Student: The target is polyketide cyclase from Agromyces.

Target sequence: MRSTGSRLVAAPAAAVRSVLLSPTTLPEWNPAFVALGGAGAAVVGDEHPLTVLGGLRGVFTYTAVQPARVEMEWQVPGLAEWCAWQLEDTPEGTLVVHEVERRGALAVVLGGGTAALPGLRLQRLADVINRRGAGGGPEIEIHT

Starting minibinder sequence: DFDFFNAALFKFLSKFNPSDAVKLYKFIMMEMKLVIEDEIKKVEEELDEDDEELKEKLKNLKEKKEEIEKAMKKFHNKYKKL

The two are predicted to dock like this:
Amino acid sequence: MRSTGSRLVAAPAAAVRSVLLSPTTLPEWNPAFVALGGAGAAVVGDEHPLTVLGGLRGVFTYTAVQPARVEMEWQVPGLAEWCAWQLEDTPEGTLVVHEVERRGALAVVLGGGTAALPGLRLQRLADVINRRGAGGGPEIEIHT
Amino acid sequence: DFDFFNAALFKFLSKFNPSDAVKLYKFIMMEMKLVIEDEIKKVEEELDEDDEELKEKLKNLKEKKEEIEKAMKKFHNKYKKL
């Protein structure tokens, strides 16, 4: 089952994309992630050690990196997730569309109960972008 | 209805070693709680004292949160004894 949400983020698409392509800082805003290790660059197919809520360990990868679209996959024992982020420039900021699909035995048991996840993640993404912009000039750069 | 969810979840979790089962249970419950907490926050920001639909929605969300918290506490206490 695939769940979808959208949100207008008050930032340029390049700034939003830069946050999505920073693997080791994803736990700062993606609520499922506690830690994500490995290289700081987003390279399709590179495996990153992942720790999720509750301490379960798994693997995260980027599966697509395109100018207006980023796809990710992760898995832990019993659960796998694919997700996508689509970016569209508008005069007021970036319209971000987020899709989530979970697979595995747990996804069957839960009946796909992911309907609220895109909205939660989009809110957290917008918040982290706003904090970095509203920080007023600290050396915190989403380009690093 | 929660009892059906619990029974199905326990059957699924029996397929994993106990350590992974505990962590997976925590993941599920913590993620559900975060979703509900976010919804509660949004409803509270929009709440008008005359809006009976939002008041009922808020009550239902808080009850769901309490159910999750009770389930997590029961689970924690069970494993604390082990």

Tutor: All the structures and outcomes we discuss are computed predictions about the interface, not measurements.

Student: What does the first trial, E31Q in the binder's second helix, do?

Tutor: It is predicted to be damaging, so the starting design remains the parent, the best design so far. Binder Glu31 forms a salt bridge with target Arg102 and rests against target Leu117. Glutamine keeps the leucine contact but offers the arginine only a hydrogen bond, which suggests that the negative charge matters.

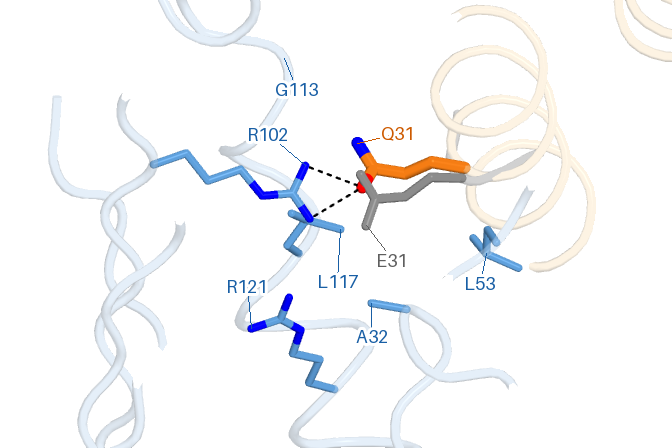
E31Q is shown with the old side chain in gray, the new one in orange, and target residues, including Arg102 and Leu117, in blue. The close-ups each come from a single predicted structure, whose polar contacts are dashed; only those that persist from model to model count as bonds in the text.

Student: What about F12E, in the first helix?

Tutor: This mutation is predicted to be advantageous and gives a new parent. Glutamate touches the same target residues as phenylalanine: Ala105, Leu106 and Val109. Binder Leu13 now reaches target Leu106, while binder Lys23 leaves target Gly54. Removing the bulky ring may let the helix settle differently, though the contacts give no clear explanation.

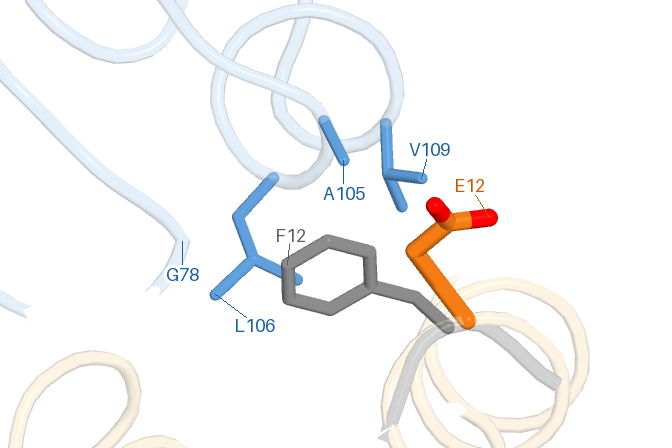
F12E is shown beside target Ala105, Leu106 and Val109.

Student: And E12V at that same position?

Tutor: Valine is predicted to be tolerated, with no real change, so the parent keeps Glu12. It meets the same target residues, while binder Phe5 gains target Val109 and binder Lys23 regains target Gly54. The glutamate's charge seems unnecessary here.

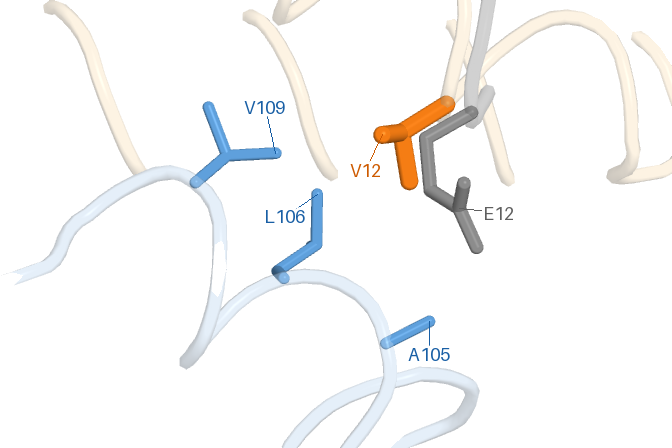
E12V is shown with target Ala105, Leu106 and Val109.

Student: How does K26R in the second helix fare?

Tutor: It is predicted to be tolerated, but brings no gain and is not kept. Both long, positive side chains lie against target Gly54, apparently doing the same job.

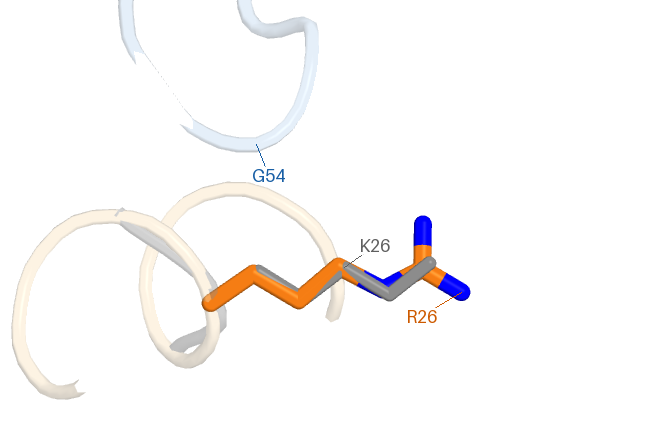
K26R is shown next to target Gly54.

Student: Further along that helix, what happens with L34P?

Tutor: Proline is predicted to be damaging, and binder Leu34 stays. The leucine only grazes target Pro31, Leu53, Leu120 and Arg124. Proline loses the touch on Leu53, and binder Phe27 parts from target Arg102. With such light contacts at position 34, the likelier cause is the backbone: proline lacks the amide hydrogen that a helix uses for hydrogen bonding.

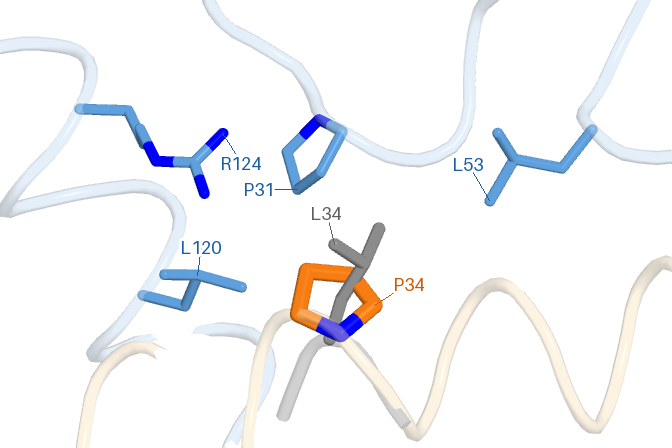
L34P is shown among target Pro31, Leu53, Leu120 and Arg124.

Student: Back in the first helix, what does E12A do?

Tutor: It is predicted to be tolerated, leaving the parent unchanged. Alanine loses target Ala105 and only brushes target Leu106 and Val109. Since glutamate, valine and alanine fare alike, the earlier gain probably comes from removing phenylalanine.

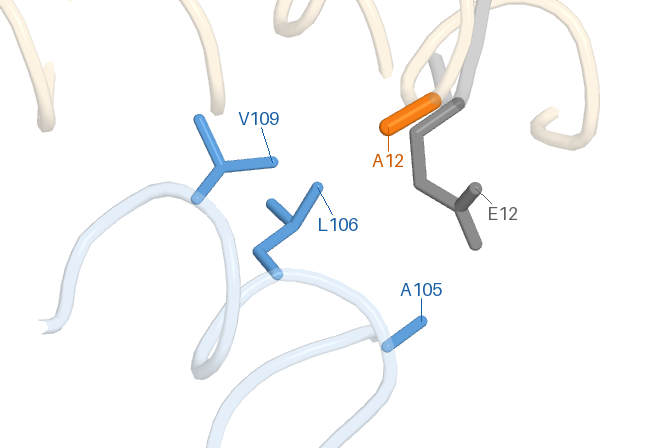
E12A is shown facing target Ala105, Leu106 and Val109.

Student: What about K42S, in the second helix?

Tutor: Serine is predicted to be tolerated, without displacing the parent. Binder Lys42 just skims target Gln123, and serine makes no lasting contact, so there seems little to lose.

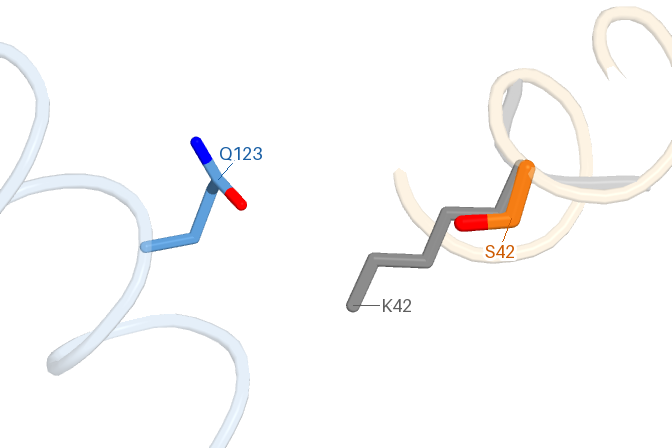
K42S is shown near target Gln123.

Student: How does E31G turn out?

Tutor: This trial is predicted to be damaging, and the parent stands. Glycine gives up both the salt bridge to target Arg102 and the packing against target Leu117, leaving a faint touch on target Leu53. Binder Phe27 also loses target Ala32. Binder Phe5 and Leu9 gain target Val109, evidently too little to compensate. Glycine may loosen the helix as well.

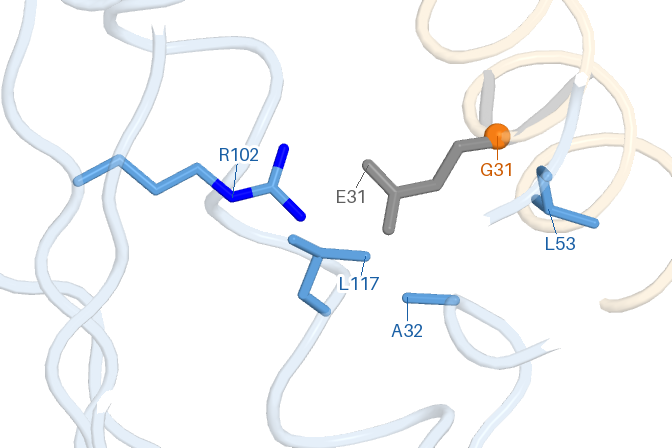
E31G is shown with target Ala32, Leu53, Arg102 and Leu117.

Student: And the charge reversal E67K, in the third helix?

Tutor: It is predicted to be tolerated, making no real difference, and is not carried forward. Neither side chain holds a contact with the target, which probably explains the indifference.

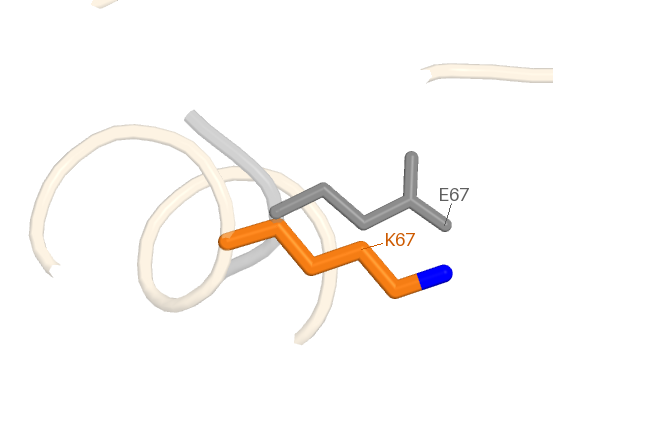
E67K is shown with no target residue close enough to draw.

Student: What does E31P do?

Tutor: The prediction is that it is damaging, so binder Glu31 remains. Proline sits against target Leu53 and Leu117 but cannot pair with target Arg102. Among other shifts, binder Leu34 replaces binder Asp38 against target Leu120, and binder Asp20 leaves target Pro77. Lost charge and helix strain plausibly both contribute.

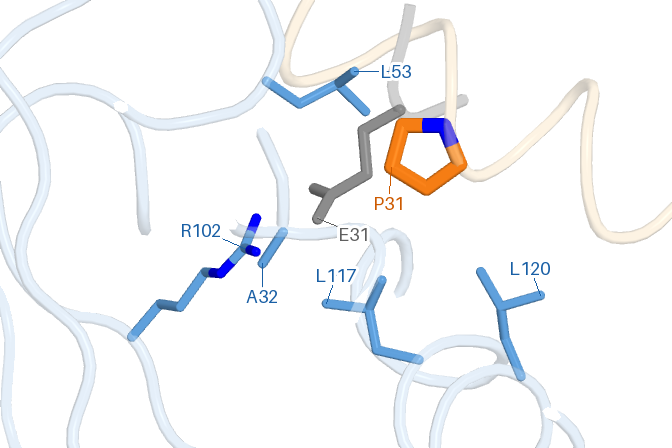
E31P is shown amid target Leu53, Arg102, Leu117 and Leu120.

Student: And E31D?

Tutor: Aspartate is predicted to be severely damaging and is rejected. It keeps the salt bridge with target Arg102 but loses target Leu117, while binder Leu34 settles against target Pro31. Being one carbon shorter, it may reach the arginine only at a cost to the surrounding fit, though the contacts do not fully explain so large a drop. Of the residues tried here, only glutamate supplies both the salt bridge and the leucine contact.

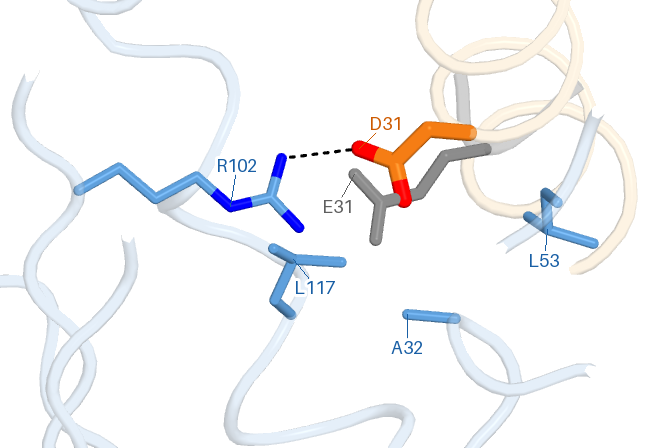
E31D is shown beside target Ala32, Leu53, Arg102 and Leu117.

Student: One helical turn away, how does F27M fare?

Tutor: Methionine is predicted to be tolerated, though no better, so binder Phe27 stays. The ring nestles among target Ala32, Val52, Leu53, Trp74, Leu79 and Arg102. Methionine loses Ala32 and Arg102 but holds the rest, suggesting that a large hydrophobic side chain serves this pocket without being aromatic.

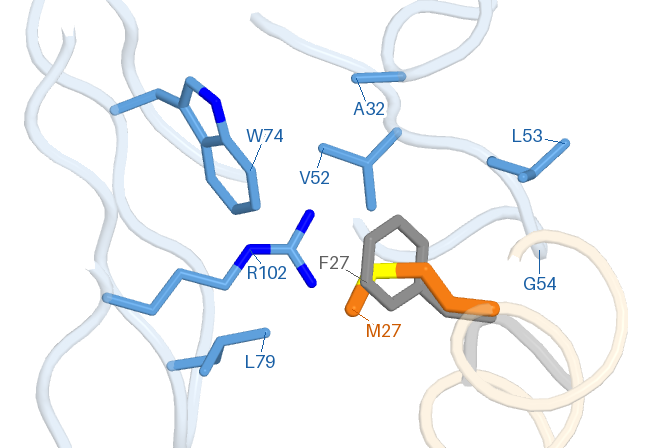
F27M is shown with target residues including Val52, Leu53, Trp74 and Leu79.

Student: What about K23R, earlier in that helix?

Tutor: It is predicted to be tolerated, and the parent is unchanged. Arginine lies along target Gly55 and Leu56 just as lysine does, probably using its similar hydrocarbon stem.

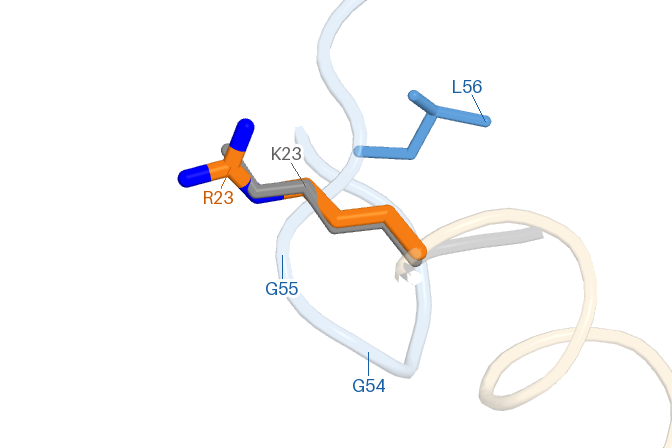
K23R is shown alongside target Gly54, Gly55 and Leu56.

Student: What happens with N77E in the third helix?

Tutor: This mutation is predicted to be tolerated, with no benefit, and is left behind. Neither asparagine nor glutamate steadily touches the target, so the added charge appears to have no partner there.

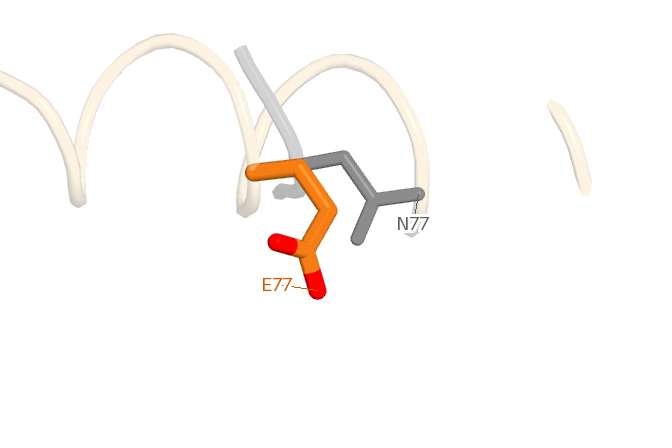
N77E is shown without target residues, as none is near enough.

Student: And D38Y, in the second helix?

Tutor: Tyrosine is predicted to be advantageous, and joins Glu12 in a new parent. Binder Asp38 meets only target Leu120, whereas Tyr38 spreads over Ala116, Gly119, Leu120 and Gln123 on a target helix. Glycine has no side chain, so Gly119 plausibly leaves a shallow hollow for the ring. Elsewhere, binder Phe5, Lys23 and Val35 gain target Val109, Gly54 and Leu117, respectively, while binder Phe27 and Ile28 lose target Arg102 and Leu110.

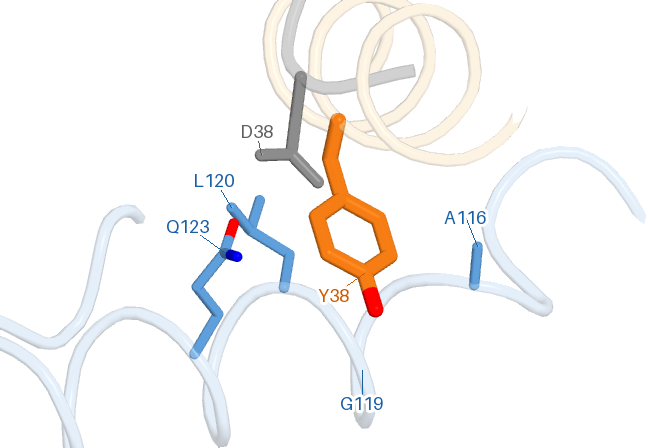
D38Y is shown with target Ala116, Gly119, Leu120 and Gln123.

Student: How does A8R in the first helix compare with that parent?

Tutor: It is predicted to be tolerated, coming out about level, and is not kept. Alanine already touches target Val109, and the much longer arginine finds no further partner.

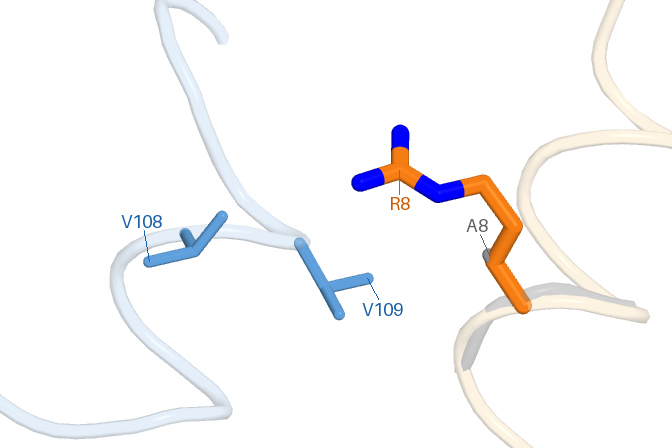
A8R is shown near target Val108 and Val109.

Student: What does K41E in the second helix do?

Tutor: The reversal is predicted to be tolerated, and the parent keeps Lys41. Either side chain only brushes target Gln123. Binder Lys42 comes near the similarly charged target Arg7, with no evident net cost.

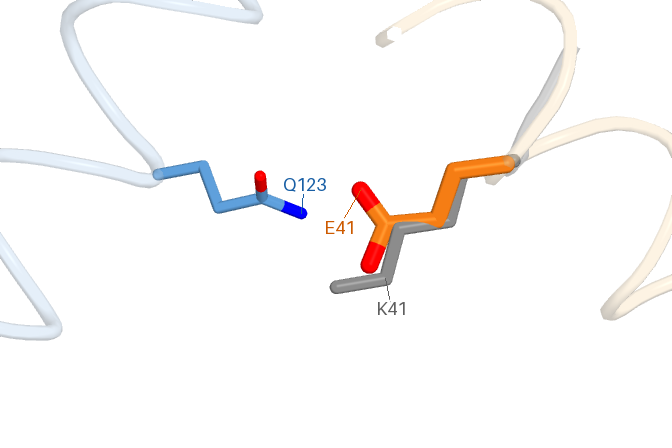
K41E is shown beside target Gln123.

Student: What about K23R again, now that the binder carries Tyr38?

Tutor: Once more it is predicted to be tolerated and is not adopted. Arginine keeps target Gly55 and Leu56 but drops lysine's contact with target Gly54, which therefore seems dispensable.

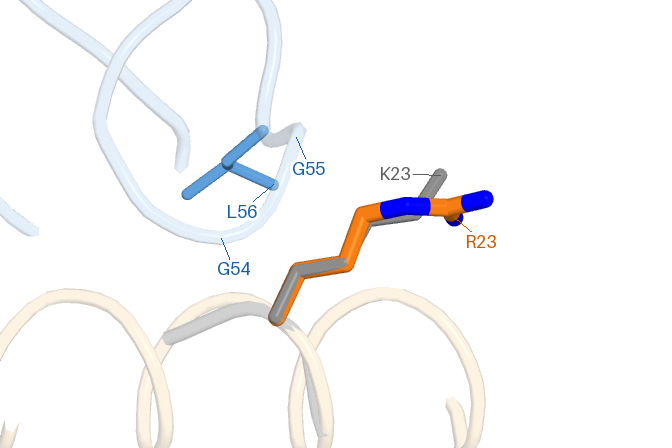
K23R is shown next to target Gly54, Gly55 and Leu56.

Student: And D20T, near the start of the second helix?

Tutor: Threonine is predicted to be tolerated, without improving on the parent. It touches target Pro77, whereas aspartate touches target Leu56. Binder Glu12 gains target Leu106, and binder Lys23 loses target Gly54 and Gly55, so the exchanges may roughly cancel.

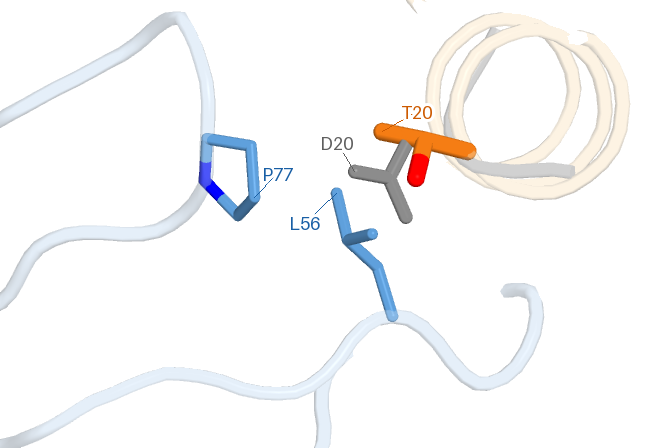
D20T is shown with target Leu56 and Pro77.

Student: Which design is best overall?

Tutor: The one carrying F12E and D38Y. It is predicted to improve on the start, and its interface is modelled with confidence.

Final sequence: DFDFFNAALFKELSKFNPSDAVKLYKFIMMEMKLVIEYEIKKVEEELDEDDEELKEKLKNLKEKKEEIEKAMKKFHNKYKKL

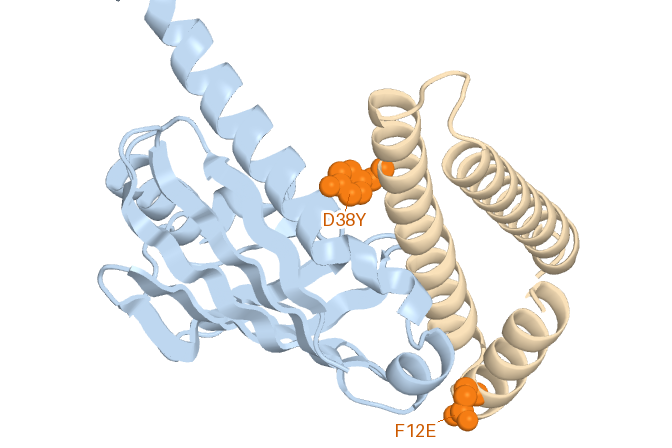
The whole final complex is shown with the target in pale blue, the binder in pale orange, and the F12E and D38Y side chains as orange spheres.

Student: So what does this target want from a binder?

Tutor: The predictions favor an interface carried mainly by the binder's second helix. Position 31 calls for glutamate, which both pairs with target Arg102 and reaches target Leu117. Position 27 suits a large hydrophobic residue, phenylalanine or methionine, against target Val52, Leu53, Trp74 and Leu79. At position 38, tyrosine's broad ring is preferred to aspartate, covering the target helix from Ala116 to Gln123.

The binder's first helix covers the target's hydrophobic patch around Leu106 and Val109, where position 12 does better with glutamate, valine or alanine than with phenylalanine. The substitutions tried at binder positions 8, 20, 23, 26, 41, 42, 67 and 77 make little difference. The predictions argue against proline within the second helix, and against replacing binder Glu31, above all with the shorter aspartate.